# Redesigning a minibinder against a response regulator receiver domain

The target is a response regulator receiver domain-containing protein from Sphingobacteriaceae.

Target sequence: MKKLIYVLEDDEDIRDILSIFFSDFDLEVKTFEDIKGFKEVMEISIPDLYILDINLPDGSGLDLADCIAAKDSTKNIPILLMSAHMNTQDISDSKFIKGFIQKPFDLYFMKEKVMELLAAS

Starting binder, 87 residues: SEWKAFKKEALKKAKELSKLADEVKEAKDKGDKEAAKELIKEAFKEVKEDKFEKAFKKHPKAREERPSLYRLILELFEHRAIRLFEQ

Predicted complex (target, then binder):
Amino acid sequence: MKKLIYVLEDDEDIRDILSIFFSDFDLEVKTFEDIKGFKEVMEISIPDLYILDINLPDGSGLDLADCIAAKDSTKNIPILLMSAHMNTQDISDSKFIKGFIQKPFDLYFMKEKVMELLAAS
Amino acid sequence: SEWKAFKKEALKKAKELSKLADEVKEAKDKGDKEAAKELIKEAFKEVKEDKFEKAFKKHPKAREERPSLYRLILELFEHRAIRLFEQ
């Protein structure tokens, strides 16, 4: 019954902090440092929520979100984006992006968004 | 770096607090009030005897190196302390 979250974030420190933080909420968290590693499991294991950093060393989290939305197996899974520099106007028209977190972020705010999206799914 | 040393120590302590919180919950669920009481006393030493501040003081440049992540770690510790004392 544990909900599964995939987190795509190239910063090891952010990955470590999020993994430990969410461990307290009966959530399973799997982290990925780049799009390549994420894509290796994308077709094998389907999470309940994607958290994607937009700027990654090997591509754009926005392009990856489009790939997720294009596949029947994953198109209904909510996506939460993280960015330091994204103008929310650029993504406000997307129906598959369910939320946006600007860096630097607040852990309690991120928890609230995550739990809201997991409850709606 | 001082950030990496700080992070390693702080996250280790966060895990220790989480273990204590789990043990307190388990003792309360079993109705073992004396065990829960002793575990809360141990957690008090971890939170209230400035053990967080010792880690932060040992690595004074960590905040300057990664200020936003430093704040996230403080928030993580605050969350774990709240979890302990609201049980």

All structures and effects described here are computed predictions of the binding interface, not measurements.

## R71H and R80W

The first variant, R71H with R80W, is expected to reduce affinity relative to the starting design. In binder helix 4, Arg80 touches target Ile20, hydrogen-bonds to its backbone and forms a salt bridge with Asp24; tryptophan keeps only packing against Asp24. His71 trades a hydrogen bond to the target's Phe105 backbone for one to Asp106. Either swap could be responsible, and the starting design remains the parent.

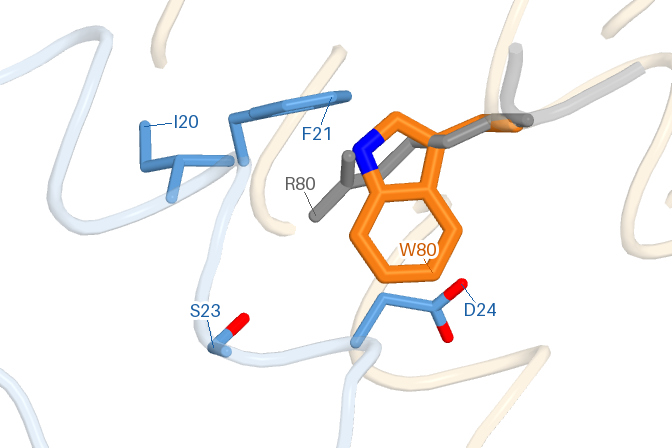
R80W beside target Ile20 and Asp24, with the old side chain gray, the new one orange and target residues blue. Here and below, any dashes link polar atoms that lie close in one sampled model; the text goes by what most predictions agree on, which may be fewer bonds.

## E75Q and R80F

With E75Q and R80F, predicted binding is improved. Binder Glu75 holds a negative charge near target Asp106. Glutamine replaces that likely repulsion with a hydrogen bond while staying against Leu107 and Tyr108. Phe80 gives up the salt bridge but still lies against target Ile20 and Asp24. Both swaps carry forward into the new parent, though their contributions cannot be separated.

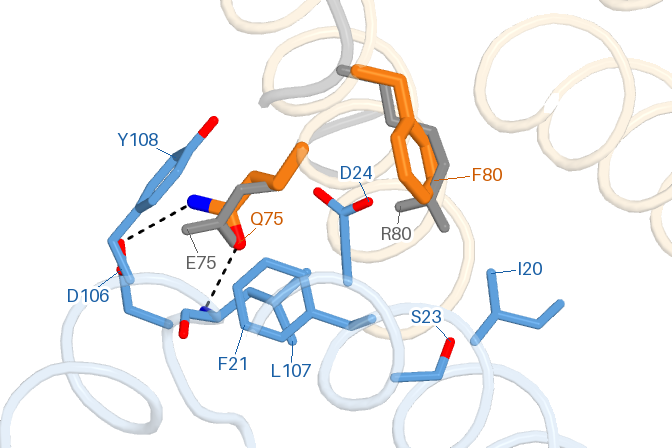
E75Q and R80F with target Ile20, Asp24, Asp106, Leu107 and Tyr108.

## L72Q and Q75E

Combining L72Q with the reversion Q75E is expected to reduce affinity. Binder Leu72 sits among target Ile17, Phe105 and Leu107. Glutamine reaches the Phe105 backbone but no longer packs against that residue, and it brings a polar group into a greasy site. Glu75 also restores the like charge beside target Asp106, so both swaps plausibly hurt.

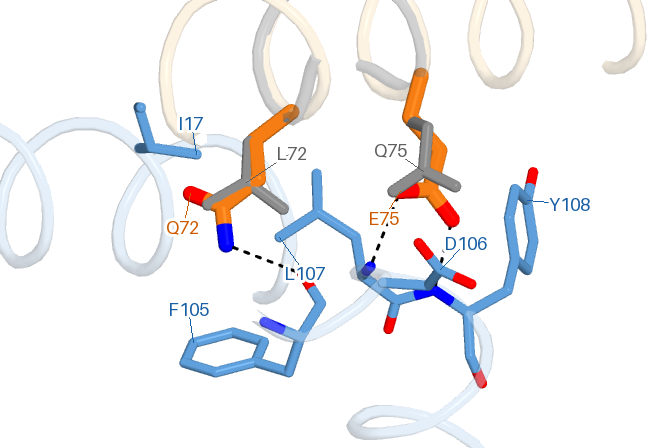
L72Q and Q75E near target Ile17, Phe105, Asp106 and Leu107.

## L11Y and Q75N

Predicted binding is sharply reduced by L11Y and Q75N. In the parent, Leu11 of binder helix 1 rests on target Asp16 and Ile20, while Gln75 engages the stretch from Asp106 to Tyr108. Tyrosine is bulkier and asparagine shorter, but this variant has no reliable docked arrangement, so contacts cannot explain the loss.

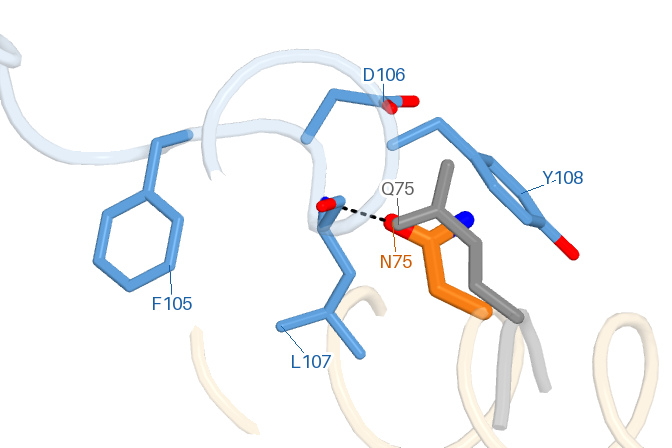
Q75N alongside target residues Phe105 through Tyr108.

## R66T and H79F

R66T together with H79F is expected to reduce affinity substantially. From a binder loop, Arg66 forms salt bridges with target Asp11 and Asp13, whereas the short, neutral threonine makes no lasting contact. Phe79 stays among the target's aromatics but lacks the hydrogen bonds of His79 to Asp24 and Tyr108. Polar interactions vanish at both sites, which probably accounts for the drop.

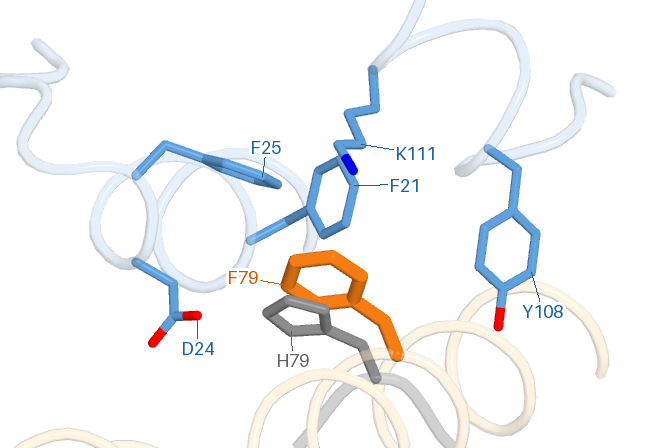
H79F among target Phe21, Asp24, Phe25 and Tyr108.

## W3F and R66H

For W3F with R66H, predicted binding is reduced. Binder Trp3 leans on target Asp13 and hydrogen-bonds to it; phenylalanine has no ring NH to donate and only grazes it. His66, shorter than arginine and mostly uncharged, loses hold of target Asp11 and Asp13. Both swaps appear to weaken the grip on this acidic patch.

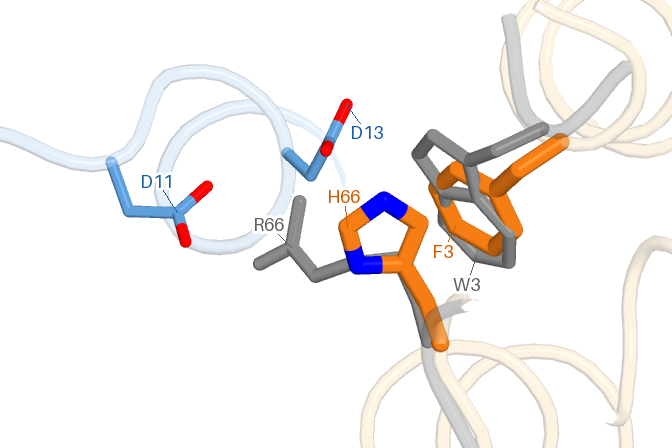
W3F and R66H with target Asp11 and Asp13.

## K15R and S18G

The helix 1 pair K15R and S18G is expected to enhance affinity. The contacts offer little explanation: Arg15 lies against target Ile20 just as lysine does, and Gly18 gives up the marginal contact of Ser18 with target Asp24. This variant becomes the parent.

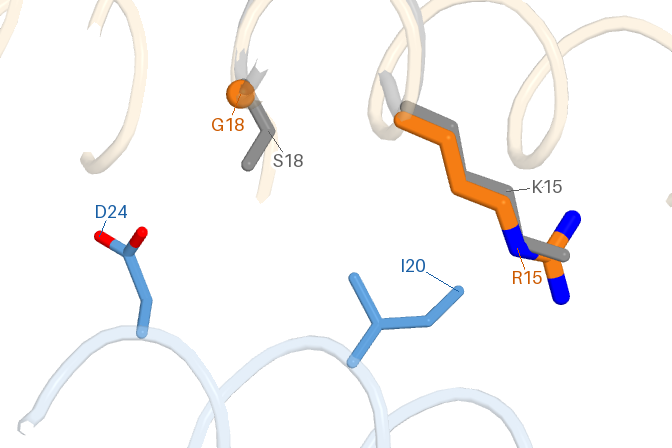
K15R and S18G near target Ile20 and Asp24.

## W3Y and L76F

A large reduction in predicted binding follows W3Y and L76F. The parent's Trp3 bonds to target Asp13, and its Leu76 fits against Ile20 and Phe21. A phenyl ring might crowd the latter site, but that is conjecture, since the variant cannot be placed on the target with confidence.

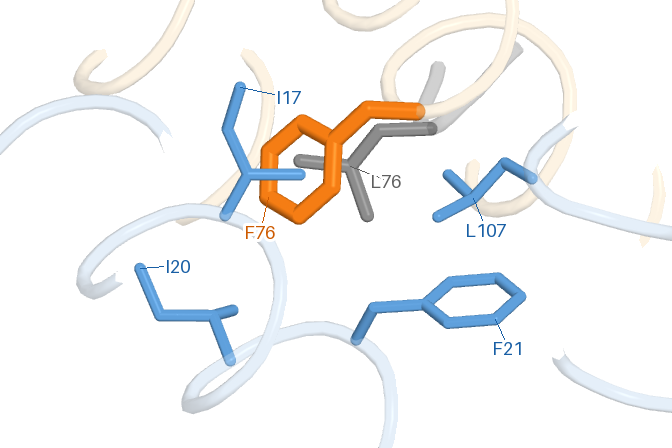
L76F beside target Ile17, Ile20, Phe21 and Leu107.

## K7H and R15Y

K7H plus R15Y is expected to reduce affinity markedly. Binder Lys7, in helix 1, forms salt bridges with target Asp13 and Asp16. Histidine hydrogen-bonds to Asp13 and touches Ile17 but leaves Asp16 behind, while Tyr15 drops the contact with target Ile20. Binder Lys4 picks up a salt bridge to Asp13, apparently too little to compensate.

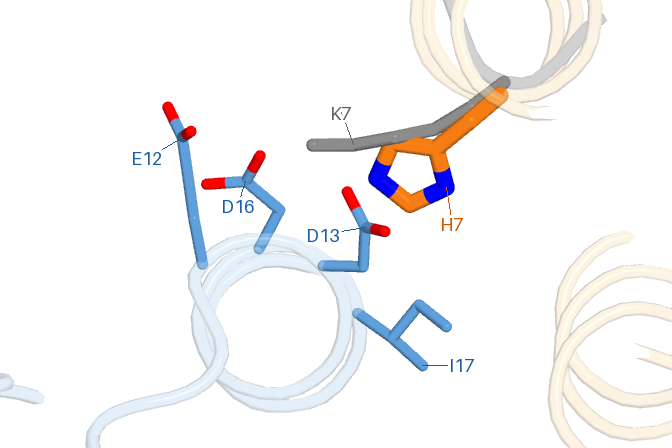
K7H with target Asp13, Asp16 and Ile17.

## K7F and R15K

Predicted binding is reduced when K7F accompanies R15K. Phe7 offers the target's aspartates no charge and makes no persistent contact, and binder Trp3 also lets go of Asp13. The restored Lys15 keeps target Ile20 and pairs with Asp16, perhaps cushioning the loss of Lys7.

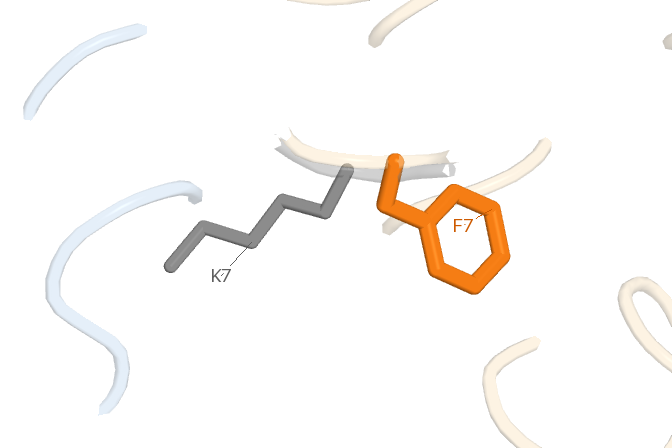
K7F, with the old binder laid onto the new pose and no target residue close enough to draw.

## L72I and F80Y

L72I and F80Y leave predicted binding essentially unchanged. Binder Ile72 touches target Ile17, Phe105 and Leu107 just as leucine does, suggesting that either aliphatic shape fits. Tyr80 keeps target Asp24 but loses Ile20, so that contact may be dispensable at this position. The parent is retained.

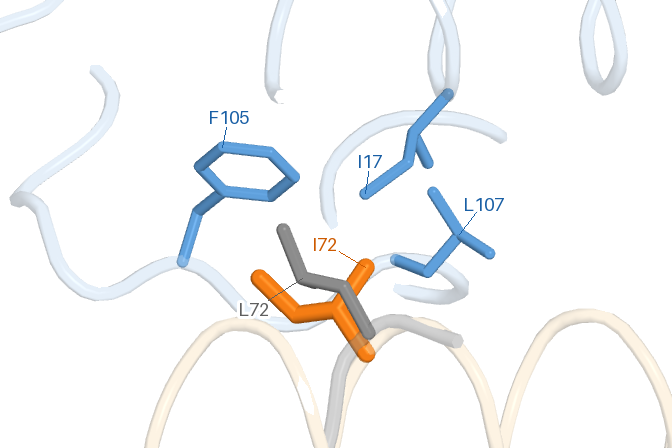
L72I against target Ile17, Phe105 and Leu107.

## K7Y and R66A

The variant with K7Y and R66A is expected to reduce affinity greatly. Tyr7 merely rests on target Asp13, and Ala66 makes no stable contact, so the salt bridges from both positions disappear. Binder Trp3 disengages too. A new pairing of binder Lys8 with target Glu12 seems a poor substitute for positive charge at Asp13.

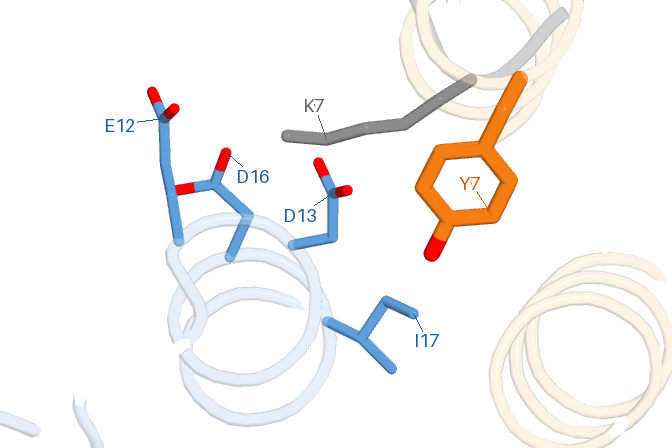
K7Y near target Glu12, Asp13 and Asp16.

## S68E and L69A

Predicted binding is improved by S68E and L69A, neighbors in helix 4. Glu68 lies against target Pro104, as serine does. Leu69 presses on target Asp13 and Ile14, whereas alanine only brushes Asp13 and Ile17. Removing hydrophobic bulk beside a carboxylate may help, but no added contact explains the gain. Both swaps enter the parent.

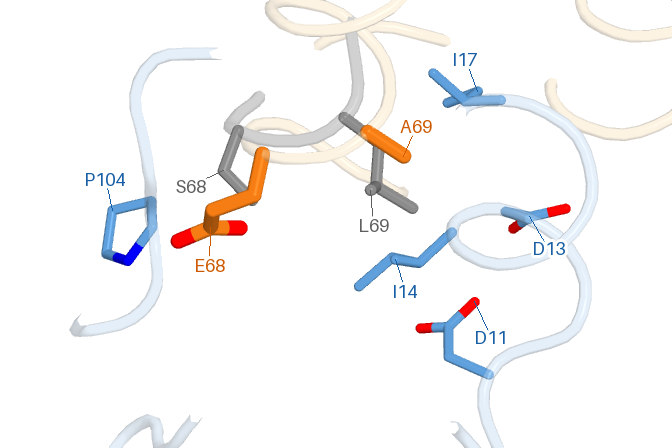
S68E and L69A with target Asp13, Ile14, Ile17 and Pro104.

## K7N and A69D

With K7N and A69D, predicted binding is strongly reduced. Asn7 hydrogen-bonds to target Asp13 but cannot replace the salt bridges of lysine, even with binder Lys4 stepping in. Asp69 sets a carboxylate against the target's hydrophobic Ile14, near the acidic patch. Both swaps make the binder more negative where the target is already negative, a likely penalty.

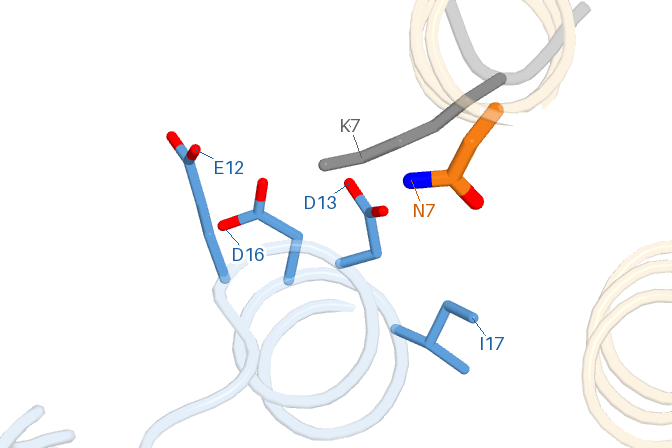
K7N beside target Asp13, Asp16 and Ile17.

## K37E and V47I

K37E and V47I make no appreciable difference to predicted binding. Both lie in binder helix 2 and have no sustained contact with the target before or after, which probably explains why even a charge reversal is tolerated. Neither is kept.

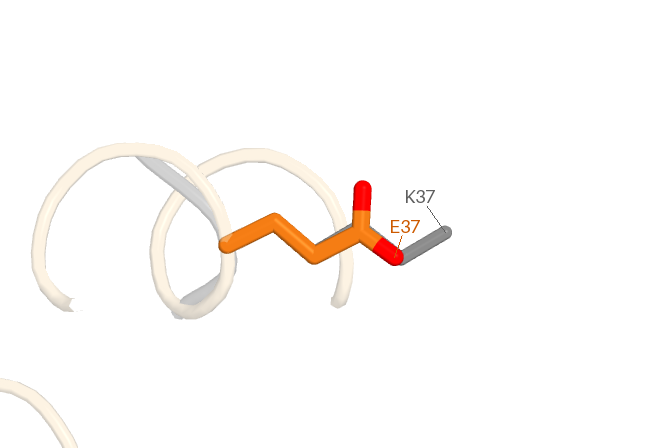
K37E, with no target residue near enough to be drawn.

## Q75N and L76D

Pairing Q75N with L76D is expected to reduce affinity severely. Binder Asn75 keeps hydrogen bonds to target Asp106 and the Leu107 backbone but loses the packing on Leu107 and all contact with Tyr108. Asp76 abandons target Ile20 and scarcely meets Phe21. A charge on this hydrophobic surface is probably costly, and the shorter amide may add to the damage.

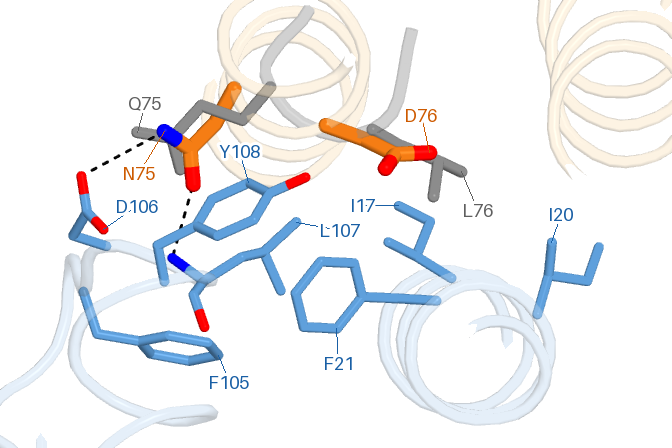
Q75N and L76D with target Ile20, Phe21, Asp106, Leu107 and Tyr108.

## K8E and R66K

Predicted binding is about the same with K8E and R66K. Binder position 8 has no regular target partner as either residue. Lys66 loses target Asp11 but keeps the salt bridge to Asp13, unlike threonine, histidine or alanine, suggesting that this is the pairing that matters more. The parent stands.

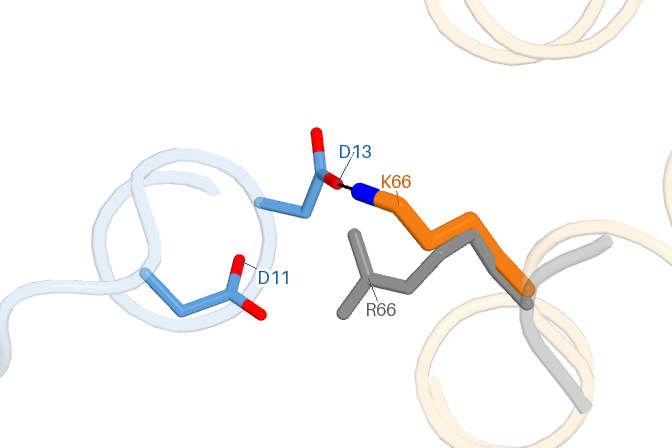
R66K with target Asp11 and Asp13.

## The resulting design

The best design carries K15R, S18G, S68E, L69A, E75Q and R80F. Its predicted binding is much improved over the start, and its interface is modelled with confidence.

Final sequence: SEWKAFKKEALKKARELGKLADEVKEAKDKGDKEAAKELIKEAFKEVKEDKFEKAFKKHPKAREERPEAYRLILQLFEHFAIRLFEQ

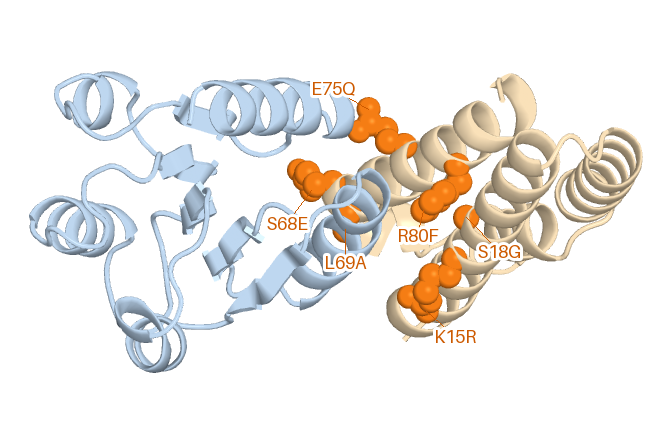
The whole final complex, with the target pale blue, the binder pale orange and side chains that differ from the start as orange spheres.

## What this target wants from a binder

Because swaps come in pairs, preferences at single positions are inferences. At the target's acidic patch of Asp11, Asp13 and Asp16, the predictions favor long, positive side chains: binder Lys7 and arginine or lysine at 66, supported by the hydrogen bond from Trp3. Every variant that removes the charge at 7 or 66 has reduced predicted binding.

On the hydrophobic surface formed by target Ile17, Ile20, Phe21, Phe105 and Leu107, they favor aliphatic residues: leucine or isoleucine at binder position 72 and leucine at 76, flanked by Leu11 and Ile73. Around this core, they favor the long, neutral Gln75 against target Asp106 through Tyr108, and His79, which both packs and hydrogen-bonds. Phenylalanine or tyrosine at 80 is accommodated, with binder Arg83 supplying a salt bridge to target Asp24. Arg15 with Gly18, and Glu68 with Ala69, are favored as pairs for unclear reasons.

The predictions argue against acids at binder positions 69, 75 and 76, a polar residue at 72, a shorter amide at 75, and aromatic rings at 7, 11, 15 or 76.